Engineer: The target is a protein-tyrosine-phosphatase from Plasmodium, or possibly one domain of it.

Target sequence: MIQIIPYLYLGKKNDIDNVENLKKNNIKAVVICCTYFEYPEYKIPNGYEILRINLEDIGLENISSYFEESNNFIHSYITKEQSVLICCCHGISRSSTISIAYLIGKQNFGLNEAFNFIMGKKNICPNIGFMEQLCEYEKRLKNQITFSSVKYISWFTSERCDKNVSTDFSL

Starting minibinder: MSKEEERELMREMMRRAREYARERGWEFRDEMEENNFYYLVGKAYLRLRRFRRSVREALRLLGMGGRLR

In silico complex, binder last:
Amino acid sequence: MIQIIPYLYLGKKNDIDNVENLKKNNIKAVVICCTYFEYPEYKIPNGYEILRINLEDIGLENISSYFEESNNFIHSYITKEQSVLICCCHGISRSSTISIAYLIGKQNFGLNEAFNFIMGKKNICPNIGFMEQLCEYEKRLKNQITFSSVKYISWFTSERCDKNVSTDFSL
Amino acid sequence: MSKEEERELMREMMRRAREYARERGWEFRDEMEENNFYYLVGKAYLRLRRFRRSVREALRLLGMGGRLR
């Protein structure tokens, strides 16, 4: 897992299993962006506050319906200087989408700014539907659009997504 | 069409695209590329359906015998 900002970590489902590392980094809460099949409830270690976001990494999934709840959950710990881990199976799409939504909603980032900020720390690639939902979230909250979903889609259709390549998706 | 009806239609079109690809043995680089492709097929279908509906409404308003002057 990696630190995005003070008290906020982005990681994979297997990071939950490494209780020693969770304790070392003072993790008090975990946002699990995995289906129950991908990470069953019985595997969750005791002593952590959990927010489950039970959805698949599919663009039709309504991840934006979770943004307010997850932002409030995350923010309630970070403001107390307690660390939060946001994770999904690979730390690439679902957990990165939730992380970006938090930066927009609670840390005054624009969408393009938040995406590039996290990309400087870890290669991420929200699915196209999630990125469209993030664009709508920025528009709704900040009355701005800083990220081109058209450029993002074009990159997928012309380059066959290379998750290690950073490109400019700014409007 | 309601927002919920469009969402259901999109889900159905994504399902059909997945079945079609499986029957033909299509291979994708990874699961993300595959799921993004089905999502884009669904979006394209909804766009075409809206266009077709708009064309039908325009033709109805122009009426073959009722709107010409």

Analyst: Every structure here is computed, and every statement about binding comes from a prediction, not a measurement.

Engineer: The first mutant is R7->K/Y39->M. What do those binder residues touch?

Analyst: R7, in the first helix, lies against the target's L60 and hydrogen-bonds to its backbone. Y39, in the second helix, contacts the target's G59, L60, I128, G129 and E132, with a hydrogen bond to E132. The mutant is predicted to bind much more weakly, and no reliable bound arrangement emerges. Methionine lacks tyrosine's ring and hydroxyl, and lysine has fewer hydrogen-bonding options than arginine, so either swap could be responsible. The starting design remains the parent, meaning the best design so far.

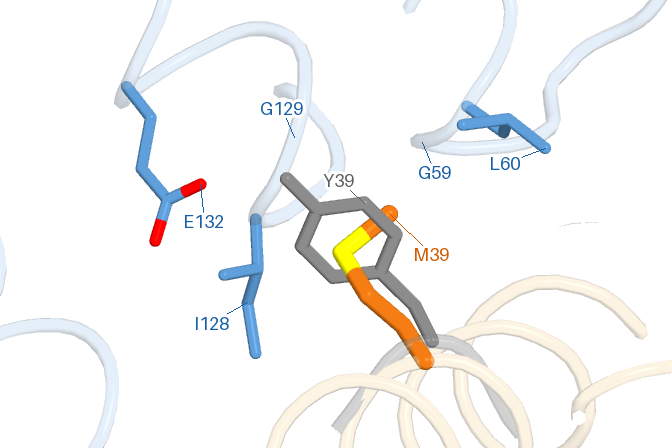
Y39->M laid onto the starting pose beside the target's G59, L60, I128, G129 and E132, with the old side chain gray, the new one orange and target residues blue. Dashes in these pictures mark polar contacts in a single prediction; some don't hold up in repeat predictions, and the text doesn't count them.

Engineer: What about N35->T/K43->V?

Analyst: Both sit in the binder's second helix. N35 only grazes the target's D57 and I58, while K43 forms a salt bridge with the target's E132. Predicted binding is far weaker, with no trustworthy placement on the target. Valine cannot pair with a glutamate, and both new residues branch close to the backbone, which helices tend to dislike. Either effect could contribute.

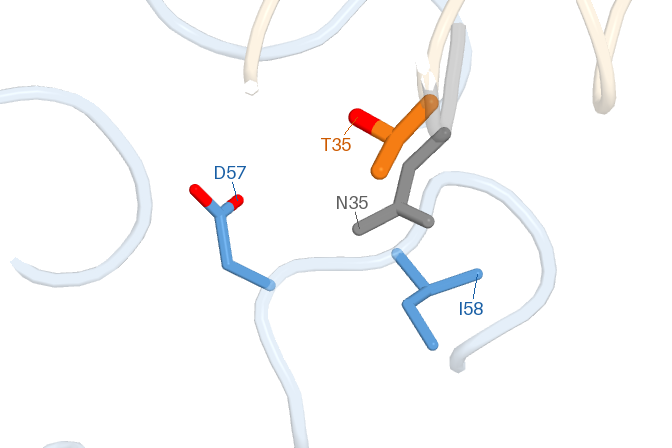
N35->T beside the target's D57 and I58.

Engineer: How does R50->D/G65->E fare?

Analyst: These are binder loop positions, and neither holds a lasting contact with the target. The mutant is predicted to bind more tightly and becomes the parent. The new residues make no lasting contact either, but elsewhere the binder's D30 gains a salt bridge with the target's R160. Making the binder less positive may shift how it settles, though the effect would be indirect and neither swap can be credited alone.

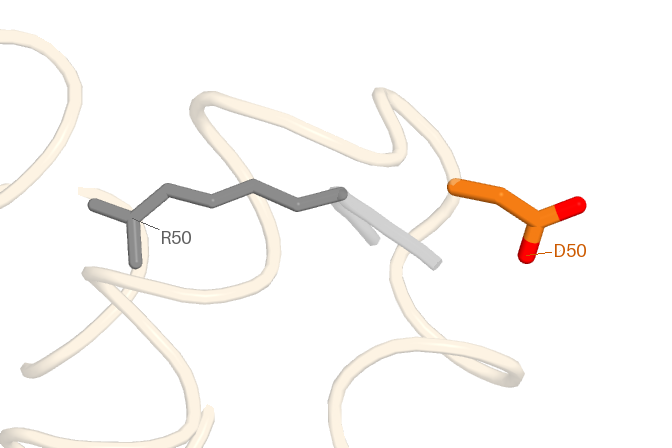
R50->D with the old binder laid onto the new pose and no target residue near enough to draw.

Engineer: On that parent, what does M10->W/Y39->H do?

Analyst: M10, in the first helix, rests on the target's L60, and Y39 spans the patch from G59 and L60 to E132. This pair is predicted to bind much more weakly, and it finds no convincing docked position. Tryptophan may be too bulky beside L60, while histidine is shorter and more polar than tyrosine and may neither cover I128 nor reach E132. Y39 is again implicated, but again with a second swap alongside.

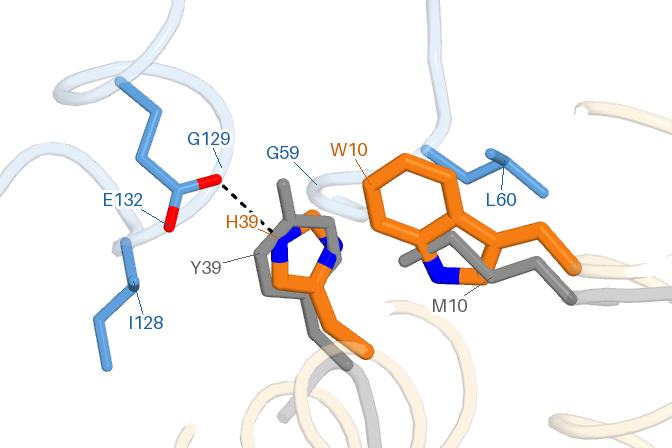
Y39->H and M10->W with the target's G59, L60, I128, G129 and E132.

Engineer: And R29->Q/N35->F?

Analyst: The binder's R29 sits in a loop near the target's R160, positive beside positive, and N35 brushes the target's D57. The prediction is much weaker binding. Q29 only skims T157 and R160, and F35 finds no stable contact. Removing a repulsion should in principle help, so the contacts don't explain the loss. Both mutants that replace N35 do poorly, which casts suspicion on that position without settling the matter.

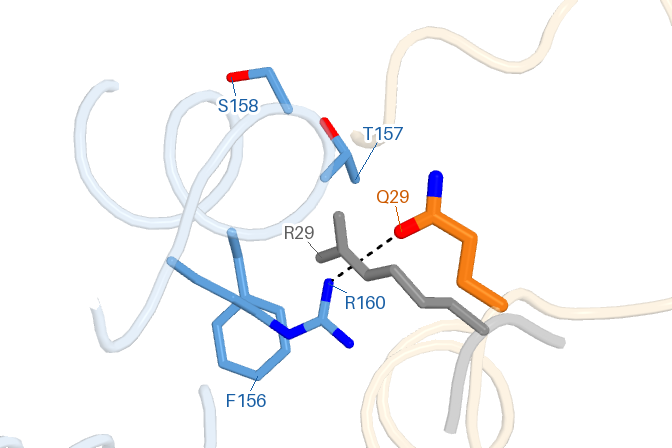
R29->Q near the target's F156, T157, S158 and R160.

Engineer: What happens with L40->Y by itself?

Analyst: L40, in the binder's second helix, nestles against the target's I128 and I153. With tyrosine there, the design is predicted to bind far more weakly and has no dependable bound pose. The loss belongs to this one swap. Leucine probably fits the two isoleucines closely, whereas a long, rigid ring with a polar tip would crowd this greasy spot.

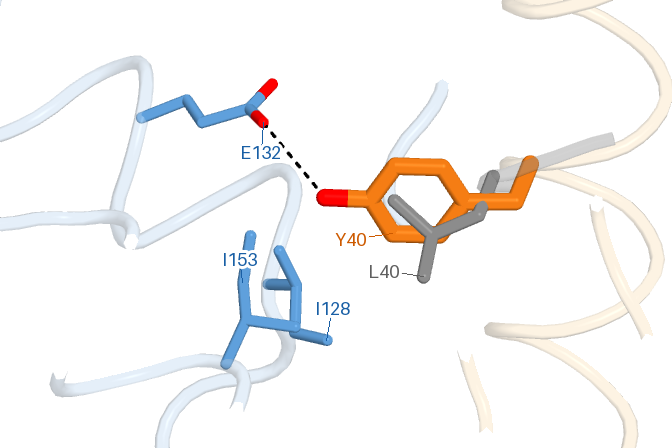
L40->Y with the target's I128, E132 and I153.

Engineer: What do the predictions say about M10->A/M32->I?

Analyst: In the parent, M10 leans on the target's L60, and M32, in the second helix, lies across the target's C125, N127 and F156. The mutant is predicted to bind much more weakly. A10 still touches L60, but I32 keeps only F156. Isoleucine may lack the reach and flexibility of methionine, and alanine offers L60 less surface, so the loss could come from either site or both.

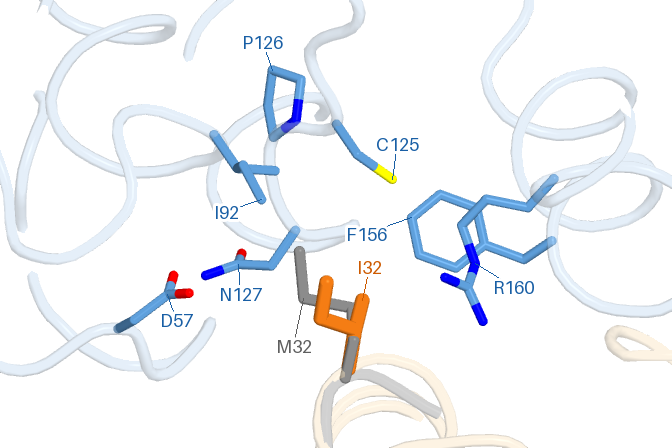
M32->I among target residues including C125, N127 and F156.

Engineer: How about K43->Y?

Analyst: The binder's K43 lies along the target's E132 and makes a salt bridge with it. Much weaker binding is predicted, and the complex cannot be placed with confidence. Tyrosine, like the earlier valine, carries no positive charge. With this swap standing alone, the likely reading is that the position needs a flexible, positive partner for E132.

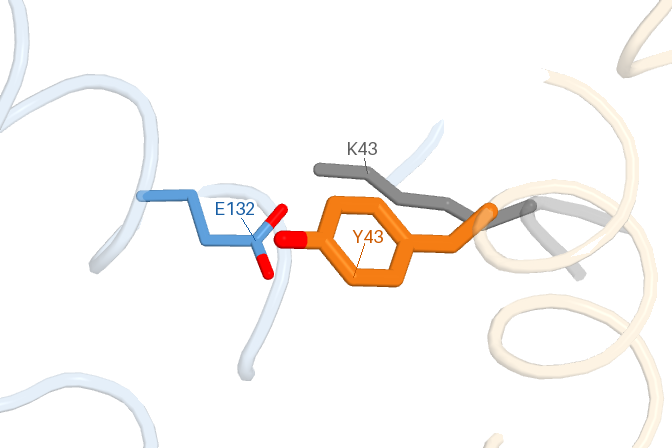
K43->Y beside the target's E132.

Engineer: What does M64->L give?

Analyst: M64 is in a loop near the binder's C-terminus and has no persistent contact with the target. This mutant is predicted to bind more tightly, so it becomes the parent, carrying R50->D and G65->E with it. L64 makes no persistent contact either, which leaves the gain unexplained by the interface. Leucine is less flexible than methionine and might steady the binder's tail, but that is conjecture.

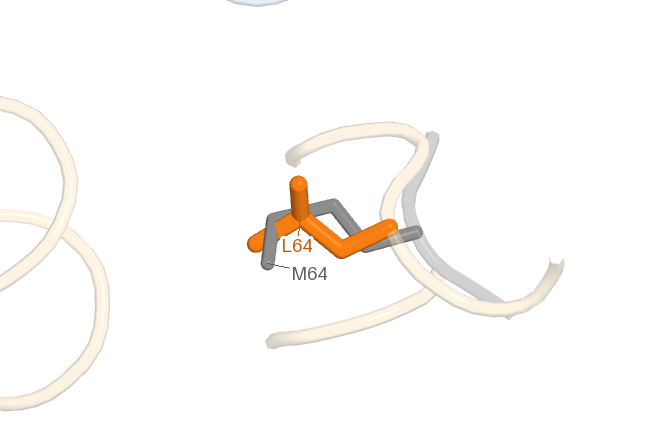
M64->L, with no target residue close enough to show.

Engineer: From there, what about R15->E?

Analyst: R15 is in the binder's first helix and does not regularly touch the target. Predicted binding is essentially unchanged, and the parent stays. E15 also keeps clear of the target, which probably explains why even a charge reversal is tolerated. It also suggests that making the binder less positive is no general recipe.

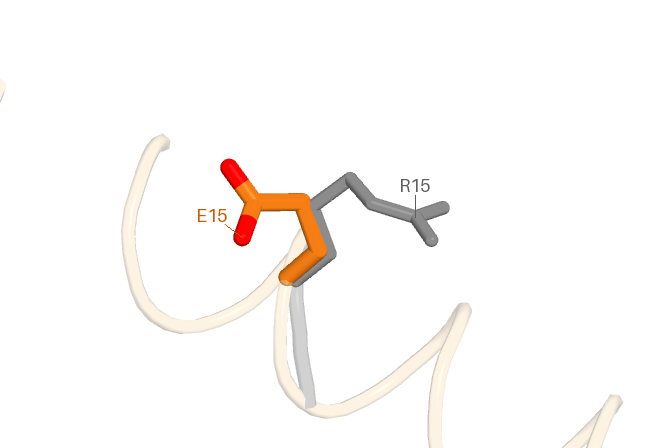
R15->E, with no target residue within drawing range.

Engineer: And the pair S54->A/L68->F?

Analyst: S54 is in the binder's third helix and L68 is in its tail, both without a settled target contact. The mutant is predicted to bind about as tightly as the parent. Neither new residue engages the target. The binder's R29 does pick up a hydrogen bond to the backbone of the target's T157, but it brings no evident benefit, and the pair is not kept.

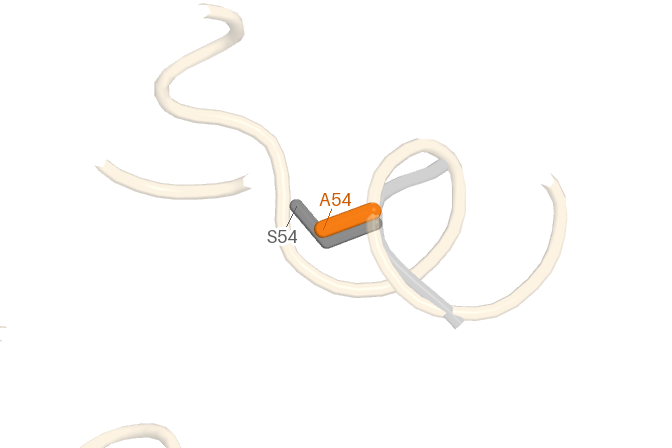
S54->A from the paired mutant, with no target residue near enough to draw.

Engineer: What if S54->A is made alone?

Analyst: It replaces the same serine, off the interface. Again the prediction shows no real change, and A54 stays out of contact. Alanine generally suits a helix better than serine, but any such advantage doesn't show here. Comparing the two mutants suggests that L68->F is roughly neutral as well.

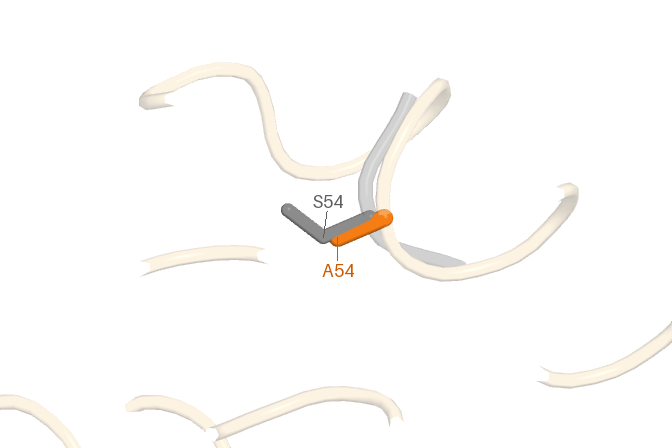
S54->A as a single swap, with no target residue close enough to show.

Engineer: What about M13->Q?

Analyst: M13, in the binder's first helix, has no regular contact with the target. Binding is predicted to stay about the same. Q13 makes no such contact either, although K43 now rests against the target's E132 in addition to pairing with it. Unlike its neighbors M10 and M14, which meet the target's L60, this methionine seems to contribute little to the interface.

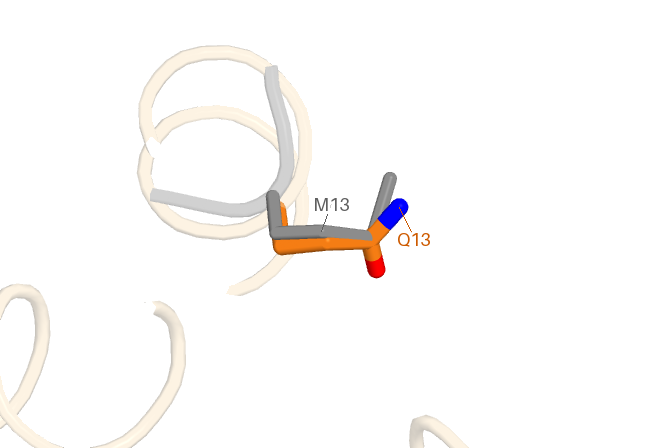
M13->Q, with no target residue within drawing range.

Engineer: How does E12->R/G42->A compare with the parent?

Analyst: E12 is in the binder's first helix and G42 in its second, and neither keeps contact with the target. The mutant is predicted to bind about equally well. Both new side chains remain off the interface. Position 42 is next to K43, yet there is apparently room for a methyl group. The parent is retained.

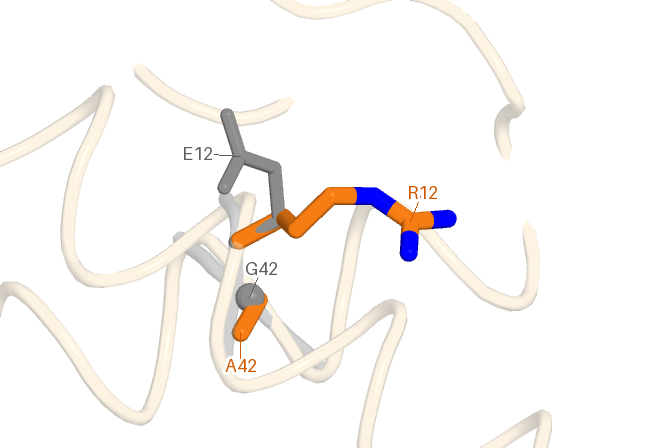
E12->R and G42->A, with no target residue near enough to draw.

Engineer: What comes of N36->Y/G63->S?

Analyst: N36, in the binder's second helix, sits against the target's I128 and hydrogen-bonds to its backbone. G63, in a loop, lightly touches the target's T157. The design is predicted to bind far more weakly, with no credible docking. A backbone hydrogen bond demands precise distance and direction, and tyrosine probably cannot reproduce what the compact asparagine does. Serine could also restrict a loop that relies on glycine's flexibility, so the blame remains uncertain.

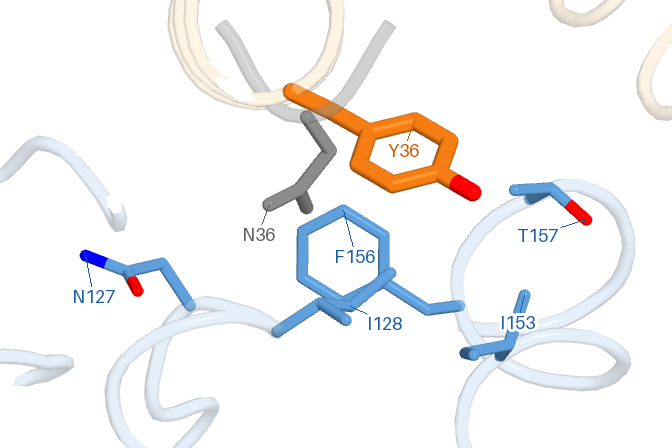
N36->Y with the target's N127, I128, I153, F156 and T157.

Engineer: And E19->R?

Analyst: E19 lies in the binder's first helix without any consistent target contact. Predicted binding hardly differs from the parent's. R19 stays off the target too, and the extra contact between the binder's K43 and the target's E132 reappears without a payoff. Charge seems to matter little at this position, presumably because it has no partner across the interface.

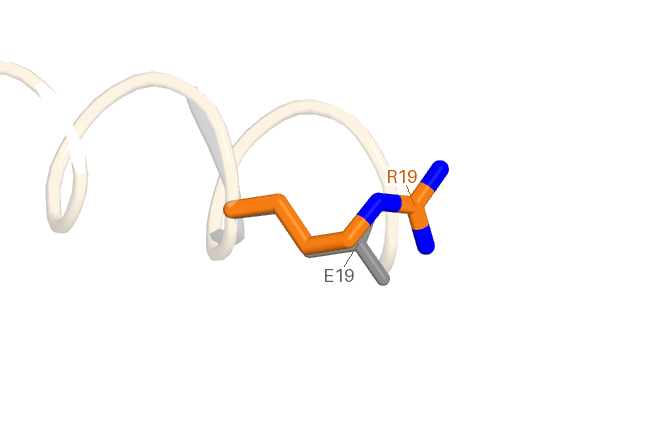
E19->R, with no target residue close enough to show.

Engineer: What does R7->A do?

Analyst: The binder's R7 both presses on the target's L60 and donates a hydrogen bond to its backbone. The mutant is predicted to bind more weakly. A7 loses the hydrogen bond and only just reaches L60, suggesting that arginine's long chain and polar tip are useful here. The drop is smaller than with R7->K/Y39->M, which hints that Y39->M mattered there, though the parents differ and lysine is not alanine.

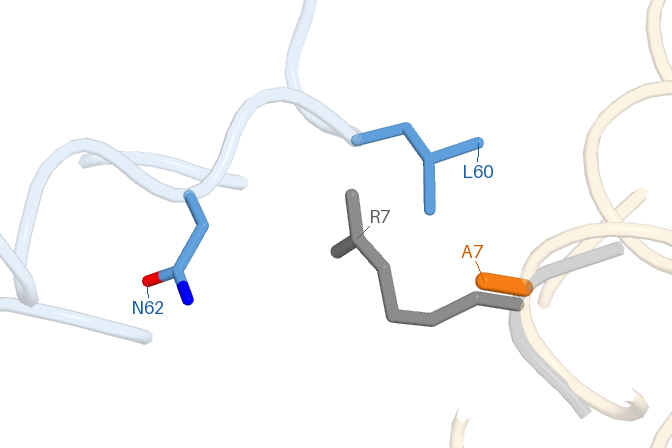
R7->A near the target's L60 and N62.

Engineer: How about D30->L?

Analyst: D30, in the loop before the binder's second helix, forms the salt bridge with the target's R160. With leucine, predicted binding is weaker. The bridge is gone, L30 merely grazes the target's C161, and K43 again adds contact with E132. The cause could be the lost charge pair, or a greasy side chain in a polar setting.

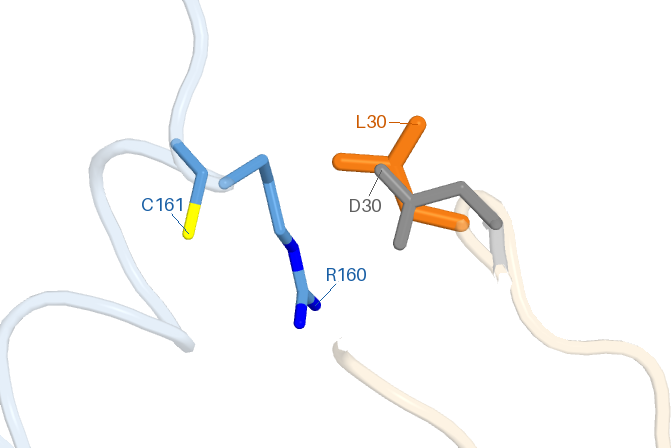
D30->L beside the target's R160 and C161.

Engineer: And D30->S?

Analyst: This replaces the same aspartate that pairs with the target's R160. It is predicted to bind about as tightly as the parent, although S30 holds no stable contact with the target. The salt bridge therefore looks dispensable, and leucine's penalty more likely reflects its bulk or hydrophobicity. That also cautions against attributing the gain from R50->D/G65->E to this bridge. The parent stays.

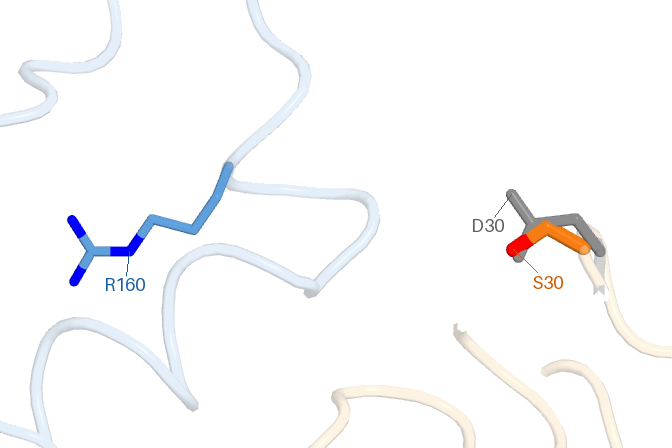
D30->S beside the target's R160.

Engineer: Which design is best overall?

Analyst: It is the one carrying R50->D/M64->L/G65->E, predicted to bind much more tightly than the starting design, with a confidently modelled interface. None of those swaps makes a lasting target contact, so their benefit appears indirect.

Final sequence: MSKEEERELMREMMRRAREYARERGWEFRDEMEENNFYYLVGKAYLRLRDFRRSVREALRLLGLEGRLR

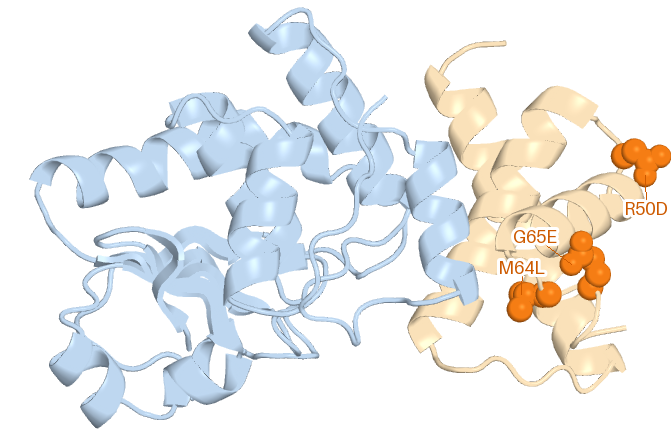
The whole final complex, with the target pale blue, the binder pale orange and the side chains that differ from the start as orange spheres.

Engineer: So what does this target want from a binder?

Analyst: The predictions favor a second helix fitted closely around the target's I128 and E132. The clearest preferences are at binder positions 40 and 43: a leucine-sized hydrophobic residue against I128 and I153, and a flexible positive one for E132. Tyrosine at 39 bridges L60, I128 and E132, asparagine at 36 bonds to the I128 backbone, and methionine at 32 covers F156, though the evidence for keeping these comes from paired swaps.

On the first helix, the predictions favor surrounding the target's L60 with the long side chains of R7, M10, R11 and M14, with arginine at 7 also reaching the backbone. The binder's L62 rests on the target's T157, and near the target's R160 a small polar residue suffices at binder position 30.

They disfavor tyrosine at 40 or 43, alanine at 7 and leucine at 30, and they suggest caution with large rings at 10, 35 or 36. Away from the interface, most of the swaps tried make little predicted difference, but the predictions favor keeping D50, L64 and E65.